A nanobody against a bacterial DnaD domain protein

The starting design is a 121-residue nanobody that sits against a largely helical face of a bacterial DnaD domain protein, touching it with all three CDR loops and part of the framework.

The target sequence is: MSHIFKYISNNLEMIQSPIKVQQLEYILNDFKDNKLDIVTVATDYCKENNKGINYLIKVLENWNKEGVDTKDK

The starting nanobody is: QVQLVESGGGLVQAGGSLRLSCTASGYISSIPLMAWYRQAPGKERELVAAIFMSGDADYADSVKGRFTISRDNTKNTVSLQMDSLKPEDTAVYYCNALIRLRTTGRITKFWGQGTQVTVSS

Here is the predicted structure of the unmutated complex.
Amino acid sequence: MSHIFKYISNNLEMIQSPIKVQQLEYILNDFKDNKLDIVTVATDYCKENNKGINYLIKVLENWNKEGVDTKDK
Amino acid sequence: QVQLVESGGGLVQAGGSLRLSCTASGYISSIPLMAWYRQAPGKERELVAAIFMSGDADYADSVKGRFTISRDNTKNTVSLQMDSLKPEDTAVYYCNALIRLRTTGRITKFWGQGTQVTVSS
Repeated sequence: MSHIFKYISNNLEMIQSPIKVQQLEYILNDFKDNKLDIVTVATDYCKENNKGINYLIKVLENWNKEGVDTKDK
Repeated sequence: QVQLVESGGGLVQAGGSLRLSCTASGYISSIPLMAWYRQAPGKERELVAAIFMSGDADYADSVKGRFTISRDNTKNTVSLQMDSLKPEDTAVYYCNALIRLRTTGRITKFWGQGTQVTVSS
């Protein structure tokens, strides 16, 4: 978990809201597999398009609901 | 292993319409995100529209209300319907996708070669 948040702050911004930290932890703990790979790709996408933490949360929420974290389907 | 192939570009008069299409092929597990970018001469490439597997879509402010992104998950195809075209929309349009590869299980970014859209006044 700590290296995930380090990647986000190095590439986007330091997360200053405890509520946003809790949202991200909740989403990431619900992921079954590939947390670091998924967060890396989502964060890179946000960085490339000048998006912040709110949009990263939207991306991760969509991918969680869509089952992107699972290998078998 | 994976290819993105765009089609539908061309020359059209201002106020006209075009529909771009892009199909992903290869050893694909899923495509978490499909998008269209564009690059006009002398400008940086910019995101035009993106669409999630669910159909949830996001648009650049400059195209909201004029462009519609859609995808067909059974064919791995993304389309961009471009209405009320303006000379300012002239650019090379690139298909982009974040694709989960069947071989590795990892999400990798892929680009098409681009298709020219020219809007004359």

Numbering runs sequentially along each chain, without an antibody scheme. All structures and effects here are computed from predicted interfaces, and none is measured.

CDR1 lies against the target's Tyr45, Trp63 and Val68. CDR2 covers the target's Tyr55 through Glu66, while CDR3 crosses its Val41 and reaches the loop beyond Gly67. In the binder's framework, Tyr37 and Leu47 meet the target's Asn49. Each design is compared with the reference, the best design so far, which at first is the starting nanobody. Mutations are always in the binder.

We begin with S54N and D56E in CDR2. Ser54 hydrogen-bonds to the target's Glu66 through both backbone and side chain, and Asp56 forms a salt bridge with the target's Lys58. In complex with the target, this variant is predicted to have reduced affinity. Glu56 keeps the bridge and reaches the target's Asn62, but Asn54 retains only the backbone bond. The lost bond may matter, though the two mutations cannot be separated.

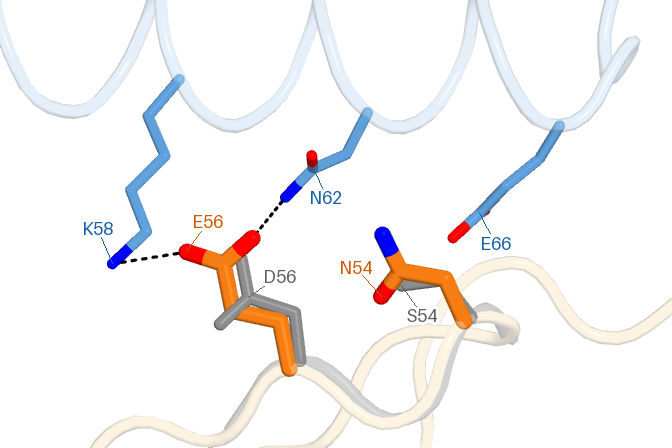
S54N and D56E beside the target's Lys58, Asn62 and Glu66, with old side chains gray, new ones orange and target residues blue. Throughout, dashed lines are the polar contacts of just the one model drawn; the text counts only contacts that most of the models share.

D56H and D58L replace two CDR2 aspartates that both pair with the target's Lys58; Asp58 also touches and hydrogen-bonds to the target's Tyr55. Given these mutations, the model would expect greatly diminished binding. The variant cannot be placed reliably, so its contacts are unknown. Leaving the lysine without either acidic partner is a plausible cause.

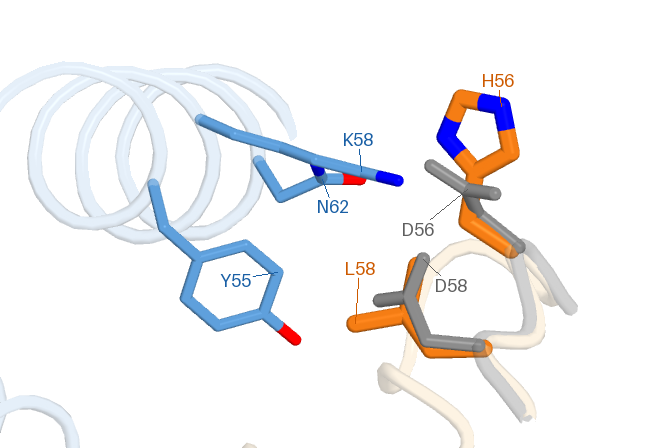
D56H and D58L, laid onto the reference pose, near the target's Tyr55, Lys58 and Asn62.

G105I adds a side chain to a CDR3 glycine that only grazes the target's Asn34. With it, the modelled complex seems about as tightly bound. Ile105 rests against the target's Asp33 and Asn34 and bonds to the latter through its backbone. A hydrophobic group probably earns little on this polar edge.

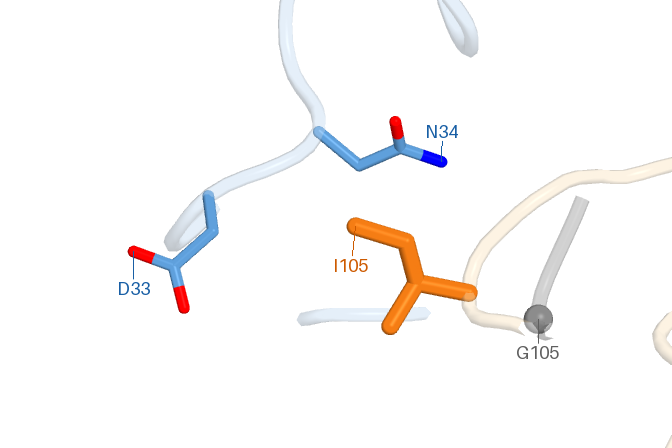
G105I beside the target's Asp33 and Asn34.

Next come F52I and R100M. In CDR2, Phe52 lies on the target's Val59, Asn62 and Trp63. In CDR3, Arg100 hydrogen-bonds to the backbone of the target's Val68 and Thr70 and touches Lys71. The pair is predicted to lower affinity sharply, and no dependable pose emerges. Isoleucine may cover less of the hydrophobic patch than a ring, and methionine cannot supply arginine's hydrogen bonds; either could contribute.

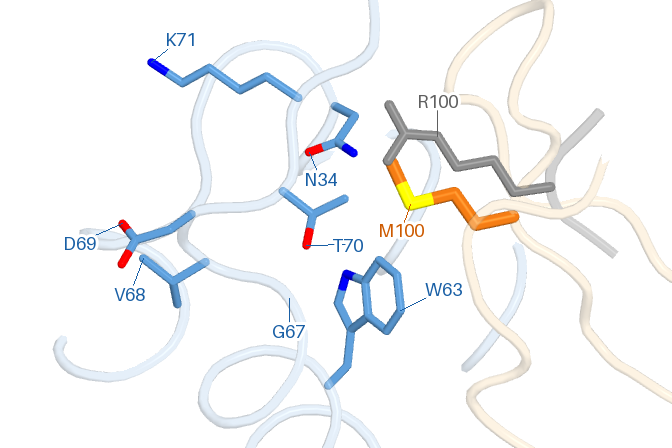
R100M near the target's Trp63 and its loop from Gly67 to Lys71.

R106S shortens a CDR3 arginine that forms a salt bridge with the target's Asp37. The model expects essentially unaltered binding. Ser106 hardly reaches the aspartate, so the bridge appears dispensable, as is common where water competes for both charges.

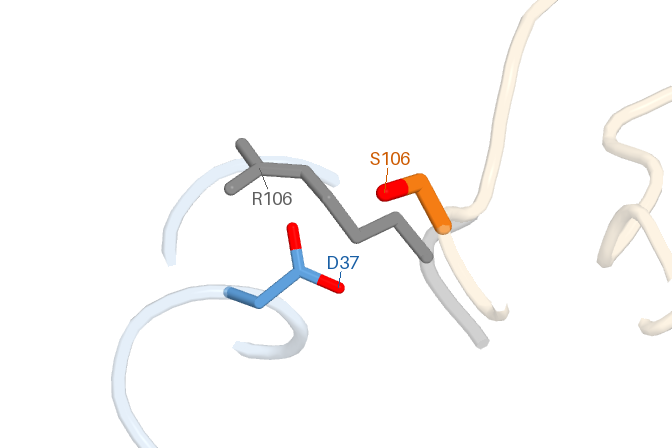
R106S beside the target's Asp37.

Now consider P32K with D58E. Pro32, in CDR1, touches the target's Trp63 and Val68, with a backbone hydrogen bond to Trp63, while Asp58 holds the target's Tyr55 and Lys58. The predicted complex seems just as tightly bound. Lys32 gives up Val68 but pairs with the target's Glu66 and Asp69. Glu58 loses the hydrogen bond to Tyr55 and keeps the salt bridge. Gains and losses may cancel, and preserving the charge at 58 probably helps.

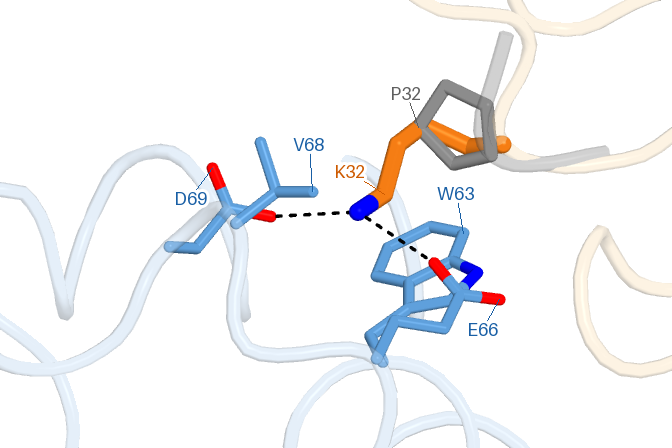
P32K among the target's Trp63, Glu66, Val68 and Asp69.

R106Y puts a ring in place of the arginine paired with the target's Asp37. This mutation is computed to be affinity-neutral. Tyr106 leans on the aspartate without a salt bridge. Since serine does as well, neither charge nor size seems important here.

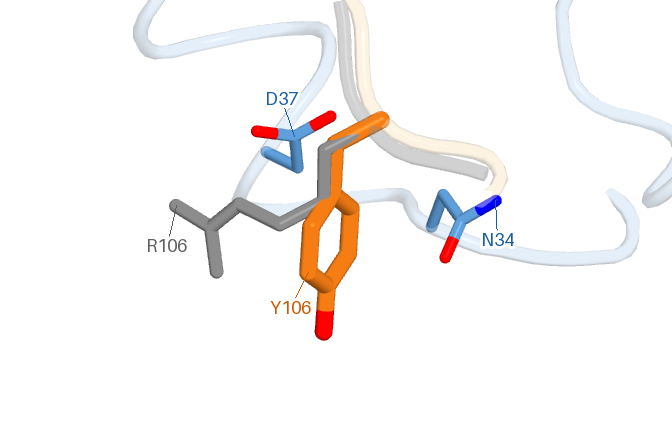
R106Y near the target's Asn34 and Asp37.

R100N shortens the arginine that bonds to the backbone of the target's Val68 and Thr70. Given this mutation, the model would expect little change in binding. Asn100 only brushes those residues, and the binder's Leu98 loses contact with the target's Val41. Arg100 thus looks replaceable, which casts suspicion on F52I in the earlier pair, although methionine itself is not tested alone.

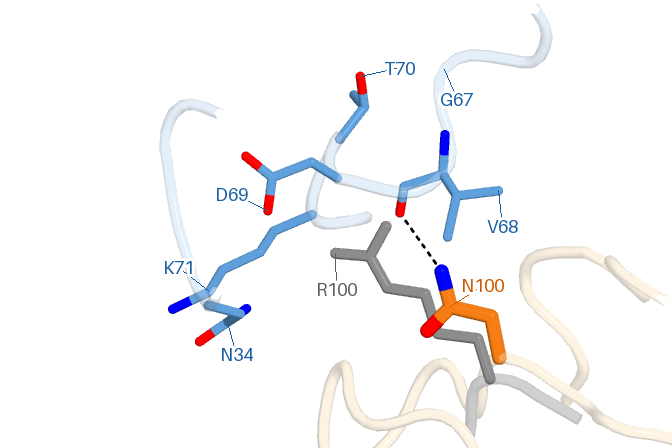
R100N beside the target's Asn34 and its loop from Gly67 to Lys71.

P32L and R100W replace the proline on the target's Trp63 and Val68 and the arginine on the adjoining loop. With both, the modelled complex seems more loosely bound. Leu32 keeps the nonpolar contacts without the backbone bond, and Trp100 lies on the target's Val68 and Asp69. The binder's Phe52 loses touch with Trp63, so the added bulk may disturb neighbouring packing.

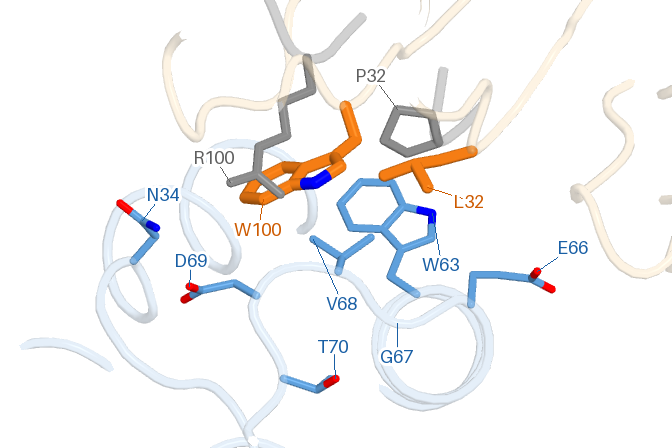
P32L and R100W near the target's Trp63 and residues Glu66 to Thr70.

S54Y enlarges the CDR2 serine that hydrogen-bonds to the target's Glu66. This mutation is predicted to enhance affinity. Tyr54 keeps the backbone bond and trades the side-chain bond for packing against the glutamate, while the binder's Asp56 gains a hydrogen bond to the target's Asn62. Covering more surface appears to be worth more than serine's hydroxyl. S54Y is carried forward, and this design becomes the reference.

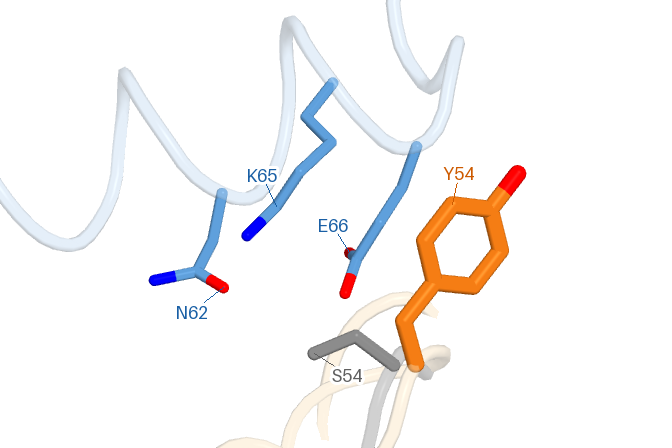
S54Y beside the target's Asn62, Lys65 and Glu66.

S29V and I107E alter a CDR1 serine that skims the target's Asp72 and a CDR3 isoleucine resting on the target's Val41. The model expects much weaker binding. Val29 makes no lasting contact, and Glu107 moves onto the target's Val68, close to the negative Asp69. Backbone-mediated bonds from the binder's Pro32, Tyr54 and Arg100 also disappear. Repulsion and the loss of a hydrophobic contact make I107E the likelier cause, though it is not isolated.

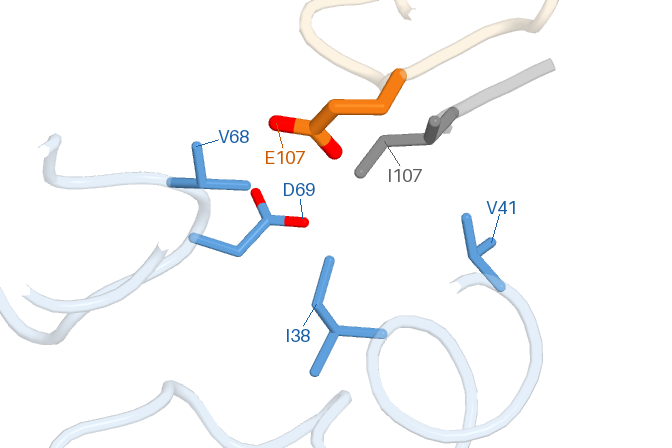
I107E among the target's Ile38, Val41, Val68 and Asp69.

P32K and M53R bring positive charge to the proline on the target's Trp63 and Val68, and to a CDR2 methionine that touches the target's Glu66 and bonds to it through the backbone. The computed complex seems about as tight as the reference. Lys32 forms a salt bridge with Glu66, but Arg53 merely lies against it, and the backbone bonds from positions 53 and 54 are lost. The new bridge may only offset those losses.

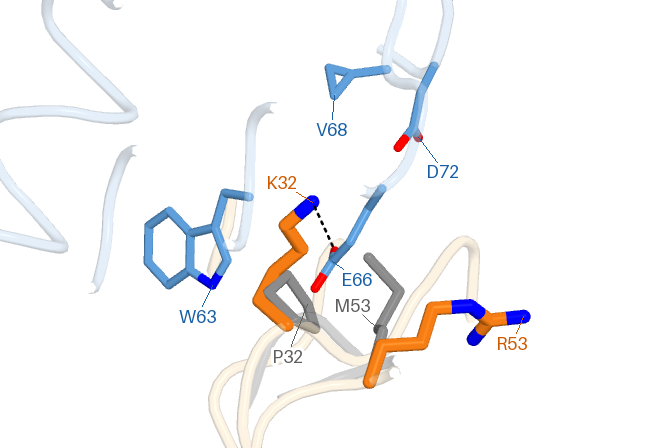
P32K and M53R near the target's Trp63, Glu66, Val68 and Asp72.

Y54Q exchanges the ring lying against the target's Glu66 for a flexible amide. The predicted effect on affinity is neutral. Gln54 preserves both the packing and the backbone bond, so an aromatic ring seems unnecessary.

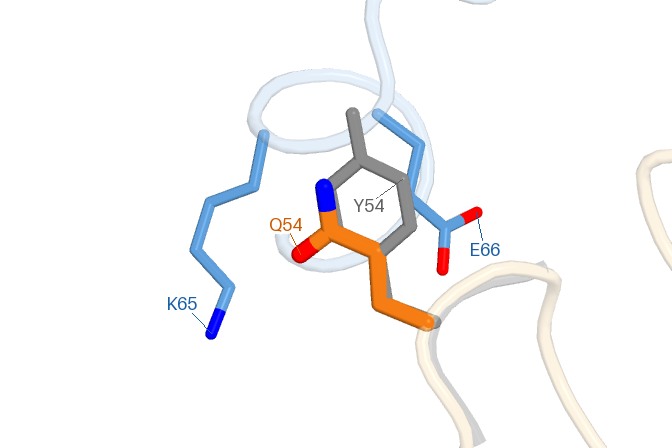
Y54Q beside the target's Lys65 and Glu66.

L33Y enlarges a CDR1 leucine that sits against the target's Tyr45. Here the model would expect diminished binding. Tyr33 keeps that contact and hydrogen-bonds to the target's Tyr55, but the binder's Asp58 loses its hold on Tyr55, and Leu47 leaves the target's Asn49. The larger residue apparently makes its contacts at its neighbours' expense.

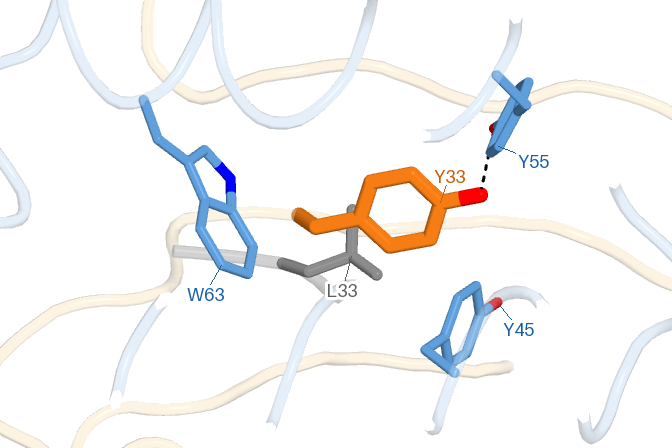
L33Y among the target's Tyr45, Tyr55 and Trp63.

Y54M offers a nonpolar chain in place of the tyrosine on the target's Glu66. The modelled complex seems just as tightly bound. Met54 keeps the backbone bond and lies along the target's Lys65 and Glu66. Tyrosine, glutamine and methionine share little except length, so reach is probably what counts.

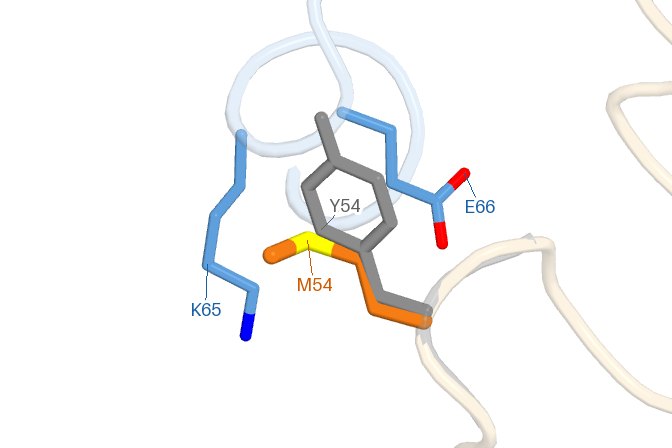
Y54M beside the target's Lys65 and Glu66.

Y54S and D58A trim the tyrosine on the target's Glu66 and the aspartate holding its Tyr55 and Lys58. This variant is predicted to lose a great deal of affinity, and its placement is too uncertain to read contacts. Returning to serine undoes a known gain, but the size of the drop suggests that removing the carboxylate costs something too.

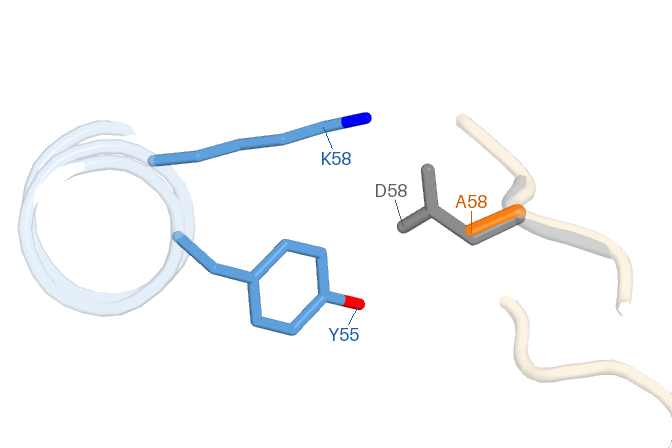
D58A, laid onto the reference pose, near the target's Tyr55 and Lys58.

D58S and L98I change that same aspartate and a CDR3 leucine lying on the target's Val41 and Trp63. The model expects greatly diminished binding. Ser58 still hydrogen-bonds to the target's Tyr55 but has no salt bridge with Lys58. Ile98 keeps leucine's partners, while the binder's Pro32 loses its bond to Trp63. The missing charge fits the other results at 58, although isoleucine's different branching may contribute.

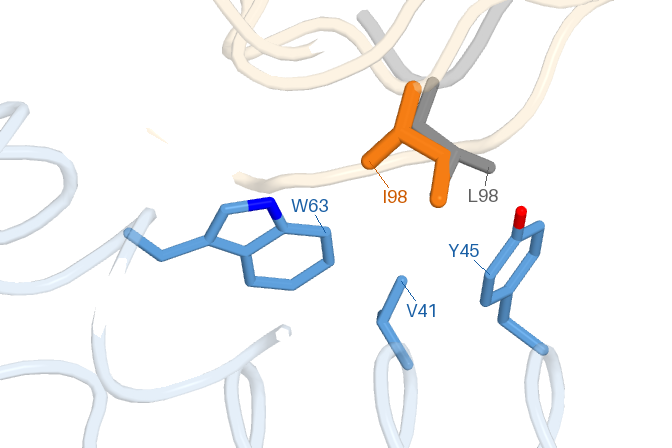
L98I among the target's Val41, Tyr45 and Trp63.

Y54S and L98E replace the tyrosine against the target's Glu66 and the leucine on its Val41 and Trp63. With these, the predicted complex seems far more loosely bound. Ser54 makes hydrogen bonds to the target's Asn62 and Glu66, but Glu98 leaves Trp63 and only grazes the target's Val41 and Tyr45. Beyond the cost of reverting position 54, a charge probably suits this hydrophobic patch poorly.

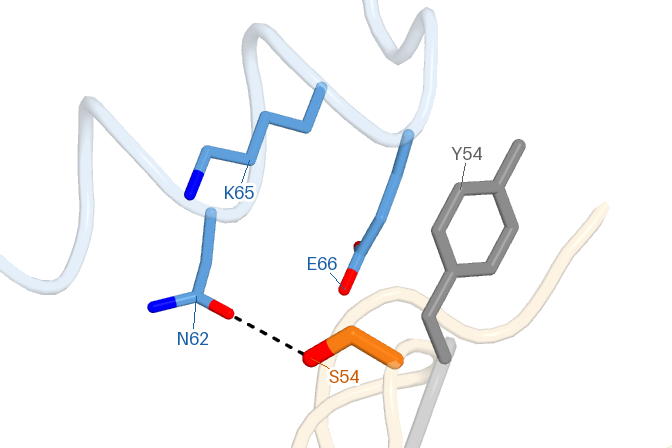
Y54S beside the target's Asn62, Lys65 and Glu66.

P32H and L98F place rings where proline touches the target's Trp63 and Val68 and leucine touches its Val41 and Trp63. The pair is predicted to enhance affinity. His32 keeps both nonpolar contacts and hydrogen-bonds to the target's Glu66, while Phe98 extends onto its Tyr45. The binder's Leu33 now reaches Trp63 too. Fuller packing around the tryptophan plausibly outweighs several lost hydrogen bonds, including proline's, but neither mutation can be credited alone. Both are carried forward.

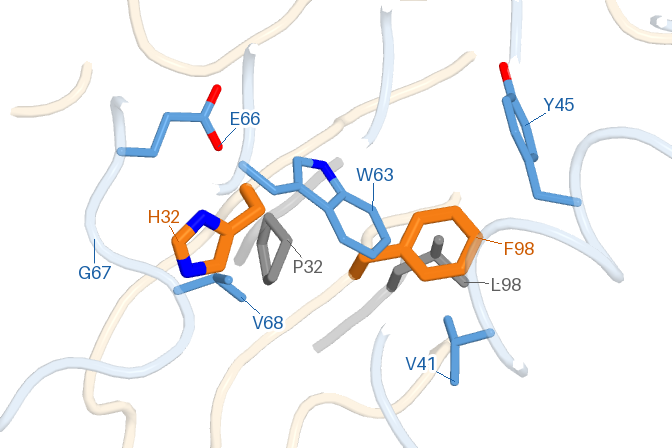
P32H and L98F among the target's Val41, Tyr45, Trp63, Glu66 and Val68.

The best design overall carries P32H, S54Y and L98F. It is predicted to bind far better than the starting nanobody, with a confidently modelled interface.

Its sequence is: QVQLVESGGGLVQAGGSLRLSCTASGYISSIHLMAWYRQAPGKERELVAAIFMYGDADYADSVKGRFTISRDNTKNTVSLQMDSLKPEDTAVYYCNAFIRLRTTGRITKFWGQGTQVTVSS

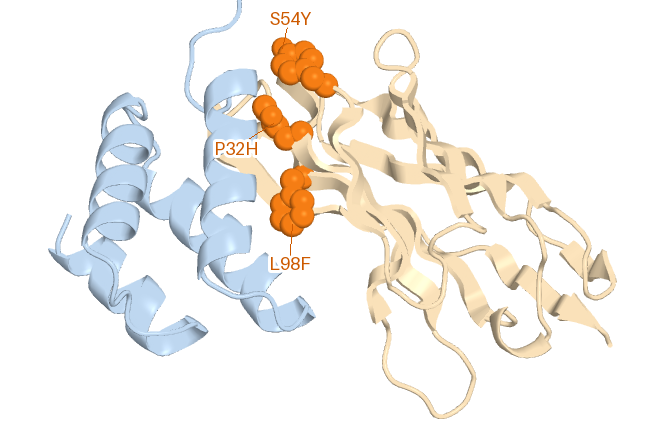
The whole final complex, with the target pale blue, the binder pale orange and side chains that differ from the start as orange spheres.

For this target, the predictions favor covering the hydrophobic surface formed by Val41, Tyr45, Val59, Trp63 and Val68. On the binder, that means histidine at 32 together with phenylalanine at 98, and retaining Leu33, Phe52 and Ile107. They also favor a long side chain at 54, such as tyrosine, glutamine or methionine, against the target's Glu66, and an acid at 58 facing the target's Lys58. Binder positions 105 and 106 are permissive, and 100 accepts asparagine, so their contacts seem secondary. The changes to avoid are tyrosine at 33 and, judging from paired mutations, acids at 98 or 107, a loss of the ring at 52, and a loss of the negative charge at 58.